# Shaping a nanobody against a tapeworm cystatin

An arginine projects from a helix of the target, a cystatin domain-containing protein from Diphyllobothriidae, offering a binder both a charge to pair with and a long side chain to lean on.

Target sequence: MPGGWRPLSQVEMNSETFREAVTASLEELGDESRGCCSYFLQKVLSGTQQTVAGVRYEWFMKVYPVLLSSNRGCAEVCNAASEETPTYSASAWVKPYADPKKVEVSVRQV

Starting nanobody: EVQLVESGGGVVQPGRSLRLSCAASGFTISEFIMHWVRQAPGKGLEWIGNIFVDGSTDYNPSLKSLVTISRDDSTNTLYLQMNSLRAEDTAIYYCARDSDDDSPWTTDPSDFAYWGKGTLVTVSS

A model of the two together, with the target as the first chain:
Amino acid sequence: MPGGWRPLSQVEMNSETFREAVTASLEELGDESRGCCSYFLQKVLSGTQQTVAGVRYEWFMKVYPVLLSSNRGCAEVCNAASEETPTYSASAWVKPYADPKKVEVSVRQV
Amino acid sequence: EVQLVESGGGVVQPGRSLRLSCAASGFTISEFIMHWVRQAPGKGLEWIGNIFVDGSTDYNPSLKSLVTISRDDSTNTLYLQMNSLRAEDTAIYYCARDSDDDSPWTTDPSDFAYWGKGTLVTVSS
């Protein structure tokens, strides 16, 4: 079966590998804020995985932004100005080893 | 029957530490993701953190430096260690278990299946 993507089950969502992927995506969001905030997971809405050399994931998640700075504009940069919890689309490749990074991620607001 | 019973609450002075316990019965605590949640007077529920089945922990970043979650599998008990308590830490503290089934990973308290009755912590001089 070419393509090999399948839905994430609860067992796979609780796996160390998927938790590495989610953690890396939250760190990436924090890094993009340039010191304005950190983020933590509210919930994973849905996702898929593909077994390759390592594992590839694609998922949607809601996250809580937590302001780290009172600098003007940080609340807007972090999507923390609204009471609505922002939703992000994320993808990750968790490689069997670092080359150059163990976990490669991308995240965008949806 | 699943039961969760929190204990260790009370009145404490600011700056002190306090350890809360959550005794679980009717299930094996290490088989589920376990959570601590609190509710300050007039506020909504605030997720504090969890402990995964493998024993790793995750925390609300705003509380991360103040709290530690641990589990003693031999006594089927969950713990919350709180340090440097402040007046704003006054709240009812709950332990909660994630869903009975294969629910998505969540820190949203509205998704938790079983709750204790809570234990009141009052931080007051």

All structures and binding effects here are computed rather than measured. Numbering is sequential along each chain.

That arginine, Arg19, meets the binder's CDR2 loop: Phe52 rests against it, Asp54 forms a salt bridge and Ser56 adds a hydrogen bond. The binder's framework residues Trp47, Asn60 and Pro61 cover target Phe40, while its CDR3 loop follows the target strand from Leu41 to Val44. This nanobody is the first working design, and swaps carry forward only when they improve the prediction.

## CDR3 between helix and strand

What happens on changing isoleucine 33 to phenylalanine in CDR1 and proline 104 to alanine in CDR3? Predicted affinity falls sharply. Ile33 only grazes target Asn14 and Pro104 rests on target Met13, but the new design cannot be placed reliably, and neither swap can be singled out.

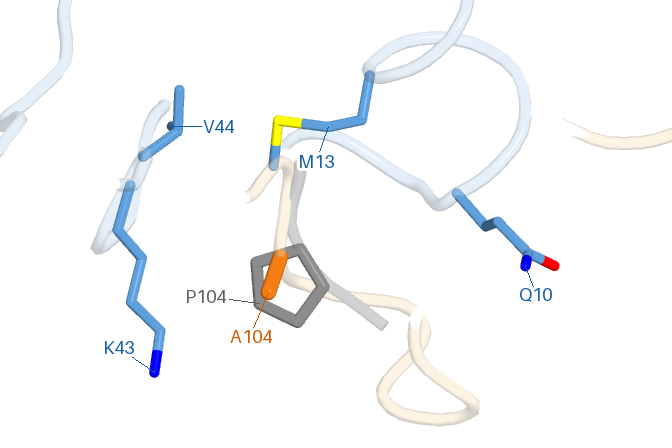
Proline 104 to alanine near target Met13 and Val44, with the old side chain gray, the new one orange and target residues blue. These views use one predicted model apiece and draw its polar contacts as dashes; the text follows the consensus of the predictions, so the two can differ.

How about proline 104 to tyrosine, with aspartate 98 to leucine in the same loop? The modelled interaction gets weaker. Binder position 98 makes no lasting contact either way, while Tyr104 gives up target Met13 and merely brushes Val44. New contacts form with target Gln10 and Asn14, but the binder's Trp47 and Asn60 leave Phe40.

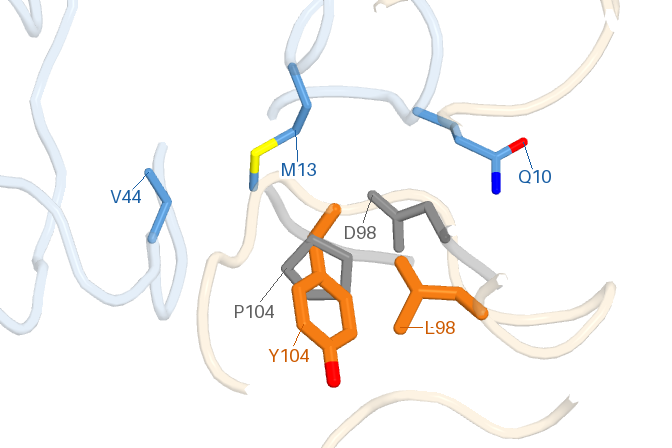
Proline 104 to tyrosine and aspartate 98 to leucine, with target Gln10, Met13 and Val44.

What does proline 104 to valine do alone? It is predicted to be very damaging. No dependable pose replaces the one with proline against target Met13, perhaps because the rigid ring helps shape this version of the loop.

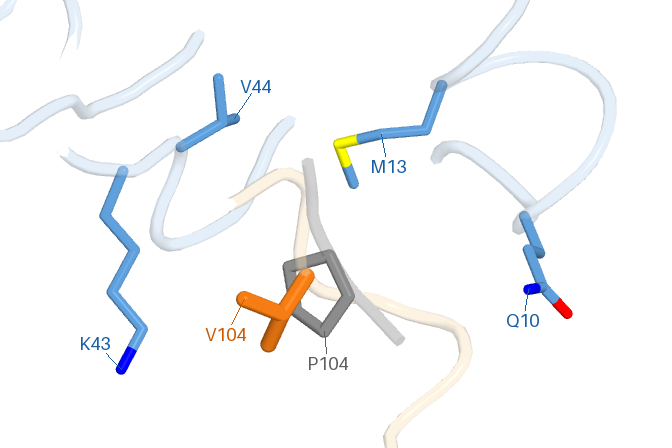
Proline 104 to valine, with target Met13, Lys43 and Val44.

And next door, tryptophan 105 to glutamine? Predicted affinity is much lower. Trp105 lies against target Arg19, Val22 and Leu41, with a backbone hydrogen bond to Val44. The new pose is uncertain, but a smaller, polar side chain probably covers this greasy patch poorly.

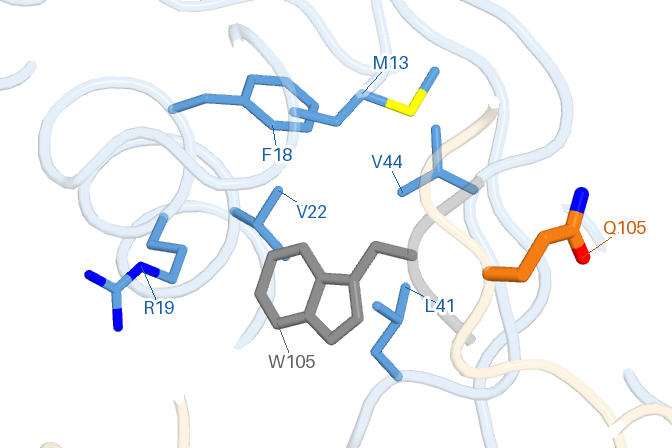
Tryptophan 105 to glutamine, with target Arg19, Val22 and Leu41.

Further along CDR3, how does threonine 107 to glutamine fare? The modelled interaction gets much stronger, and this becomes the working design. Thr107 hydrogen-bonds to the backbone of target Leu41 and Gln42. Gln107 instead pairs backbones with Leu41, keeps a side-chain bond to that backbone, nestles against Phe40 and Leu41, and bonds through its own backbone to target Tyr64.

The pose shifts too: binder Thr106 gains a bond to the Leu41 backbone, and binder Asp108 trades its salt bridge with target Lys43 for contacts with Gln42 and Tyr64. Glutamine's longer reach seems to seat the loop better along the strand.

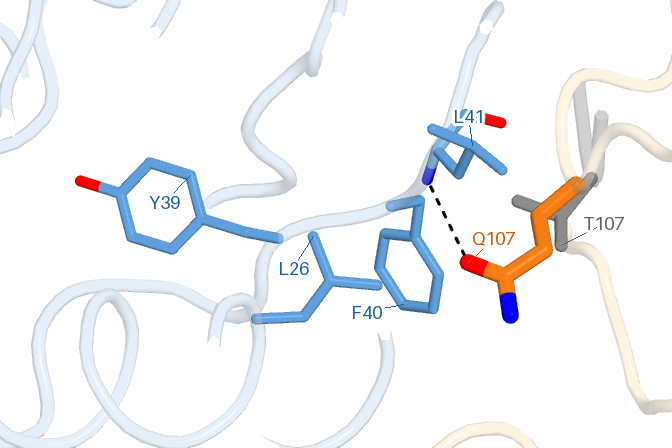
Threonine 107 to glutamine, with target Leu26, Tyr39, Phe40 and Leu41.

## CDR2 and the helix arginine

What follows from phenylalanine 52 to arginine in CDR2? This design is expected to be a far weaker binder. It has no convincing pose, plausibly because a positive charge replaces the ring lying against the equally positive target Arg19.

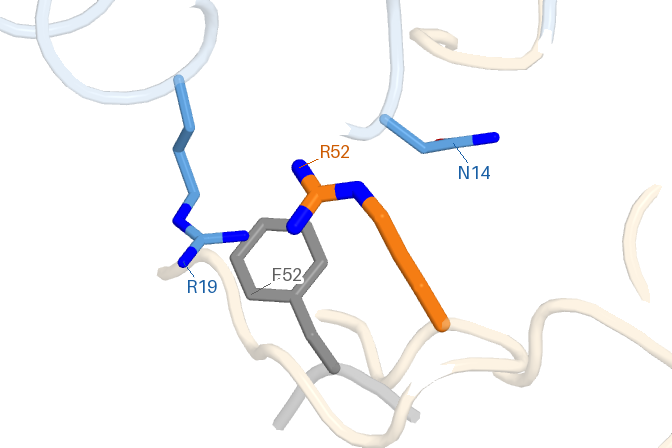
Phenylalanine 52 to arginine, with target Asn14 and Arg19.

What about phenylalanine 52 to glutamine? Predicted affinity falls. Binder Gln52 still touches target Arg19, while Trp105 gains hydrogen bonds to target Met13 and Asn14 but loses the working design's contact with Phe18. A flat ring probably supports the arginine better than a flexible amide does.

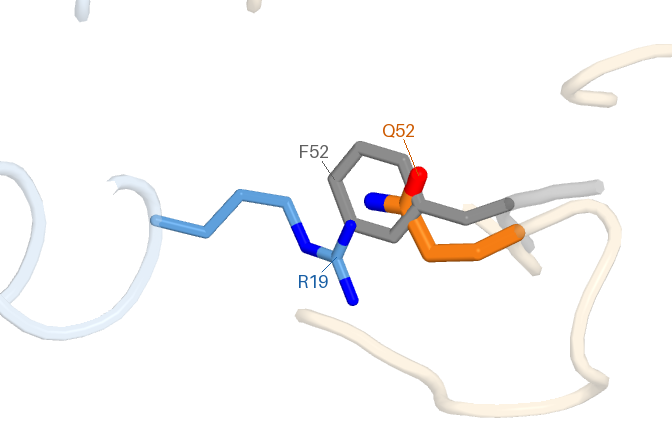
Phenylalanine 52 to glutamine beside target Arg19.

## Along the CDR3 loop

Suppose CDR3 takes aspartate 102 to serine and proline 104 to aspartate: what then? The modelled interaction weakens. Binder position 102 stays at the fringe, Asp104 leaves target Met13 and only skims Lys43, and Trp105 loses target Phe18. A carboxylate may be a poor neighbour for methionine, though the swaps are not separated.

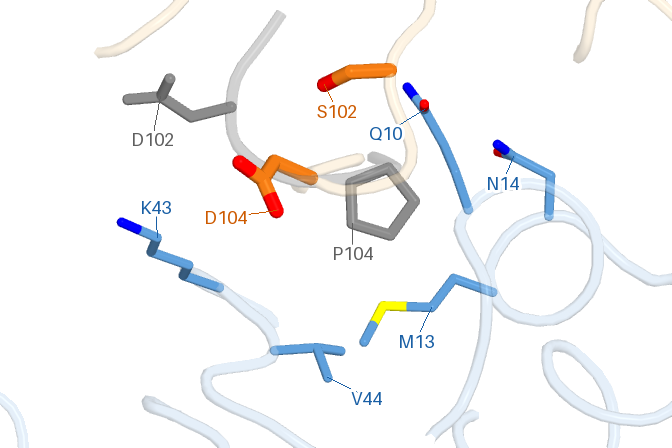
Aspartate 102 to serine and proline 104 to aspartate, with target Met13, Asn14 and Lys43.

How do aspartate 102 to asparagine and tryptophan 105 to leucine fare together? Predicted affinity drops steeply, and no reliable pose emerges. Asp102 hardly reaches the target, whereas Trp105 spans its Phe18, Arg19, Val22 and Leu41, so losing the large ring is the likelier cause.

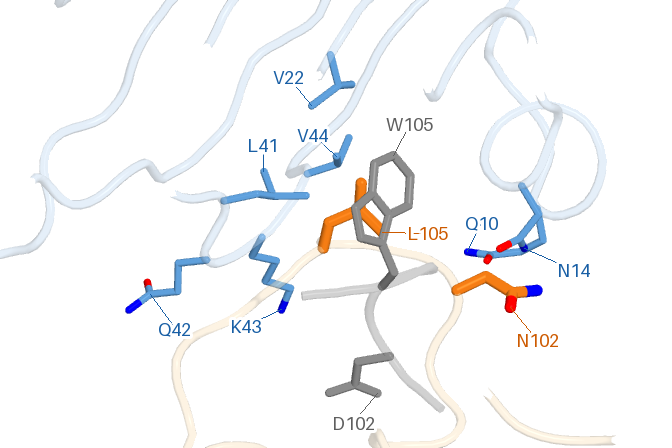
Aspartate 102 to asparagine and tryptophan 105 to leucine, with target Gln10, Val22 and Leu41.

What of serine 103 to asparagine with proline 104 to valine? The pair is predicted to be severely damaging. Ser103 sits against target Lys43 and Pro104 against target Met13, while their replacements make only glancing contacts.

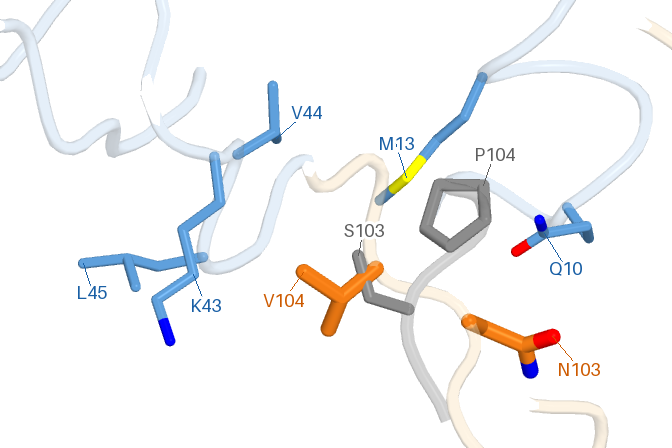
Serine 103 to asparagine and proline 104 to valine, with target Met13, Lys43 and Val44.

Where does threonine 106 to tryptophan lead? To much lower predicted affinity. Thr106 hydrogen-bonds to the backbone of target Leu41 and Gln42. Tryptophan lacks its hydroxyl and is far bulkier, which may explain why this design finds no settled pose.

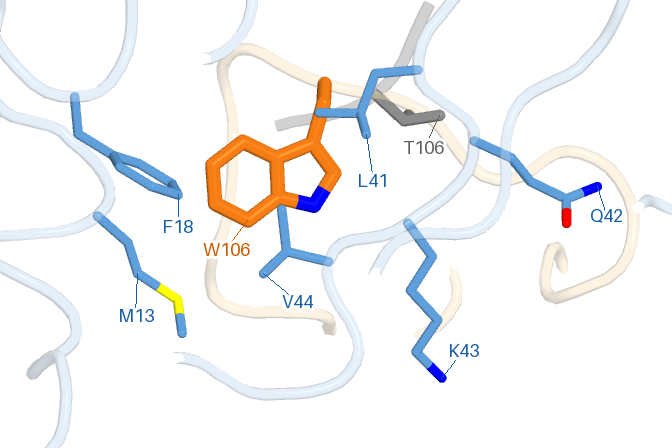
Threonine 106 to tryptophan, with target Leu41, Gln42 and Lys43.

What comes of glutamine 107 to serine plus aspartate 111 to alanine? The modelled interaction gets much weaker. Ser107 keeps the hydrogen bonds but no longer lies against target Leu41, Ala111 loses a faint touch on target Gln42, and Trp105 leaves target Phe18. Hydrogen bonds alone may not suffice at 107, although either swap could contribute.

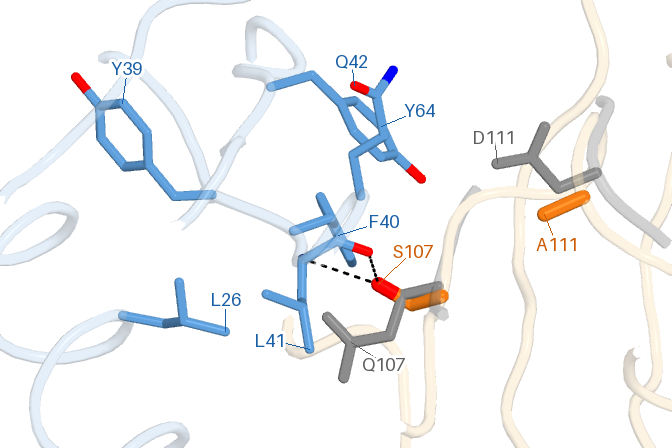
Glutamine 107 to serine and aspartate 111 to alanine, with target Phe40, Leu41, Gln42 and Tyr64.

## Across both loops

How does the binder take phenylalanine 52 to serine with serine 103 to isoleucine? Its predicted affinity falls a long way. The original residues rest on target Arg19 and Lys43 respectively. With no trustworthy new pose, the lost ring is only a suspect.

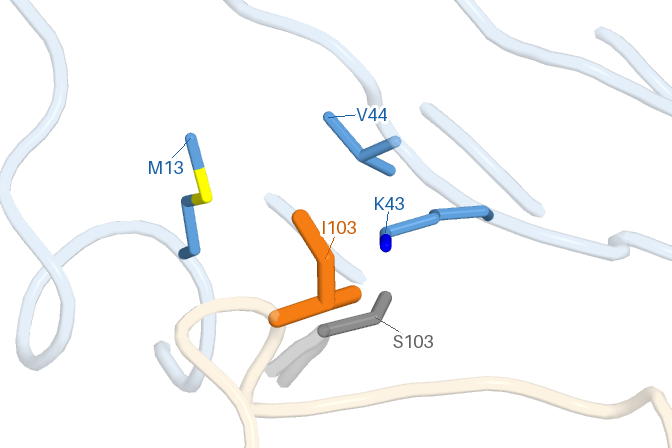
Serine 103 to isoleucine, with target Met13, Lys43 and Val44.

And tryptophan 105 to tyrosine with glutamine 107 to arginine? A much weaker binder is expected. Tyr105 keeps tryptophan's partners and adds target Met13 and Val44, but Arg107 loses target Phe40, Tyr64 and the bonds to Leu41. The pose shifts, and although binder Asp111 gains a salt bridge to target Lys43, binder Trp47 and Asn60 leave Phe40. The losses along the strand appear to outweigh the gains.

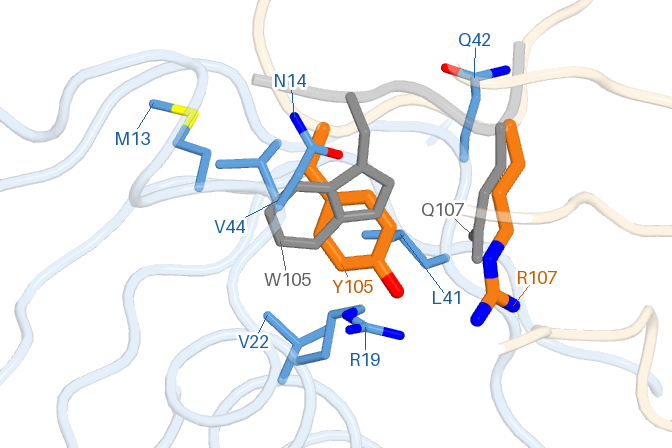
Tryptophan 105 to tyrosine and glutamine 107 to arginine, with target Arg19, Val22, Leu41 and Gln42.

What does serine 103 to asparagine do by itself? It is predicted to be tolerated, with no gain to carry forward. Serine's contact with target Lys43 fades to a brush with Gln10 and Lys43, suggesting that it matters little.

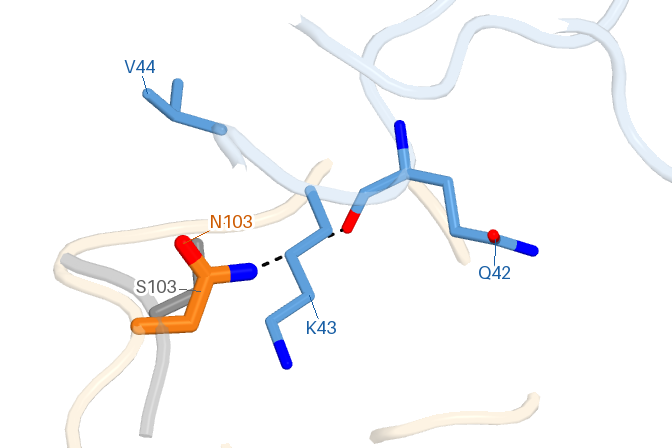
Serine 103 to asparagine, with target Gln42, Lys43 and Val44.

How about serine 56 to aspartate with glutamine 107 to methionine? Predicted affinity is far lower. Binder Ser56 hydrogen-bonds to target Arg19, and methionine cannot supply glutamine's side-chain bond to target Leu41. The new pose is too uncertain to show which swap matters.

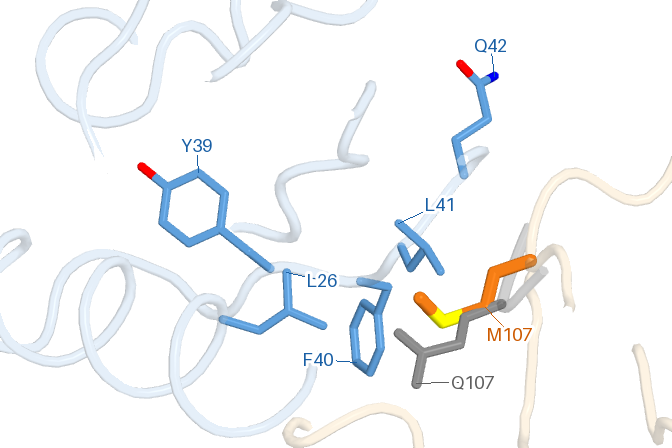
Glutamine 107 to methionine, with target Phe40, Leu41 and Gln42.

What happens with proline 104 to valine and serine 110 to arginine, both in CDR3? Predicted affinity rises, and both swaps join the working design. Val104 keeps proline's contact with target Met13 and adds Val44, while Arg110 just reaches target Gln42, where serine has no steady partner. Trp105 loses target Phe18 but gains hydrogen bonds to Asn14 and the Met13 backbone.

Valine also appears in two earlier designs with much lower predicted affinity, so its effect seems to depend on the rest of the loop. Arg110's faint contact does not explain the difference.

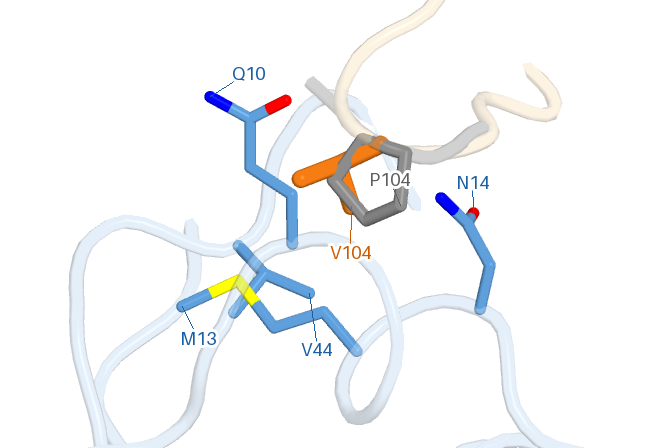
Proline 104 to valine, with target Met13, Asn14 and Val44.

In this altered loop, what does serine 103 to asparagine do? Predicted affinity is about level, so serine stays. Both residues hydrogen-bond to target Asn14 through their backbone, which may be why the side chain matters little, even though Trp105 loses its own contacts with Asn14.

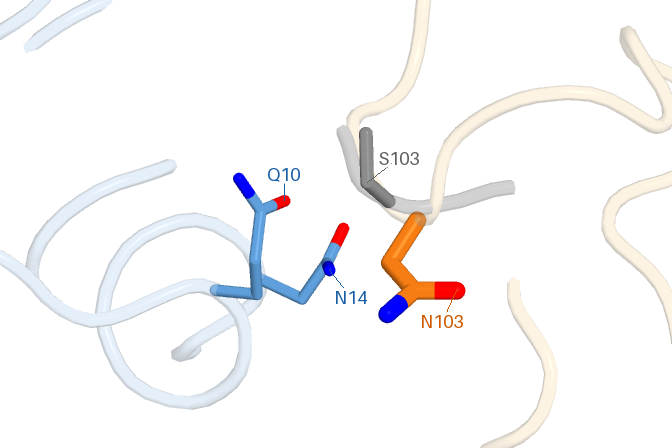
Serine 103 to asparagine, with target Gln10 and Asn14.

## The whole interface

The best design combines threonine 107 to glutamine, proline 104 to valine and serine 110 to arginine, and is expected to be a far stronger binder than the start, with a confidently modelled interface.

Its sequence: EVQLVESGGGVVQPGRSLRLSCAASGFTISEFIMHWVRQAPGKGLEWIGNIFVDGSTDYNPSLKSLVTISRDDSTNTLYLQMNSLRAEDTAIYYCARDSDDDSVWTQDPRDFAYWGKGTLVTVSS

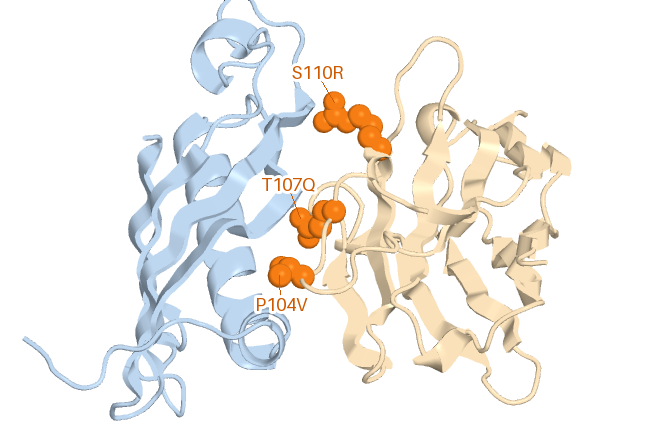
The final complex, with the target pale blue, the binder pale orange and the changed side chains as orange spheres.

The predictions favor a CDR3 that fits closely along the target strand. That means a small hydrogen-bonding threonine at binder position 106 and a glutamine at 107, which both bonds to the backbone of target Leu41 and lies against Phe40 and Leu41. They also favor a large aromatic residue at 105 over target Val22 and Leu41, and framework cover on Phe40.

Around target Arg19, the preferred binder keeps a ring at 52, with Asp54 and Ser56 as polar partners. Binder position 104 suits a compact nonpolar residue against target Met13, though valine is favored only in the company of Gln107 and Arg110. The swaps to avoid are those that bring a positive charge to 52, remove the ring at 105, add bulk at 106 or draw the binder away from target Phe40.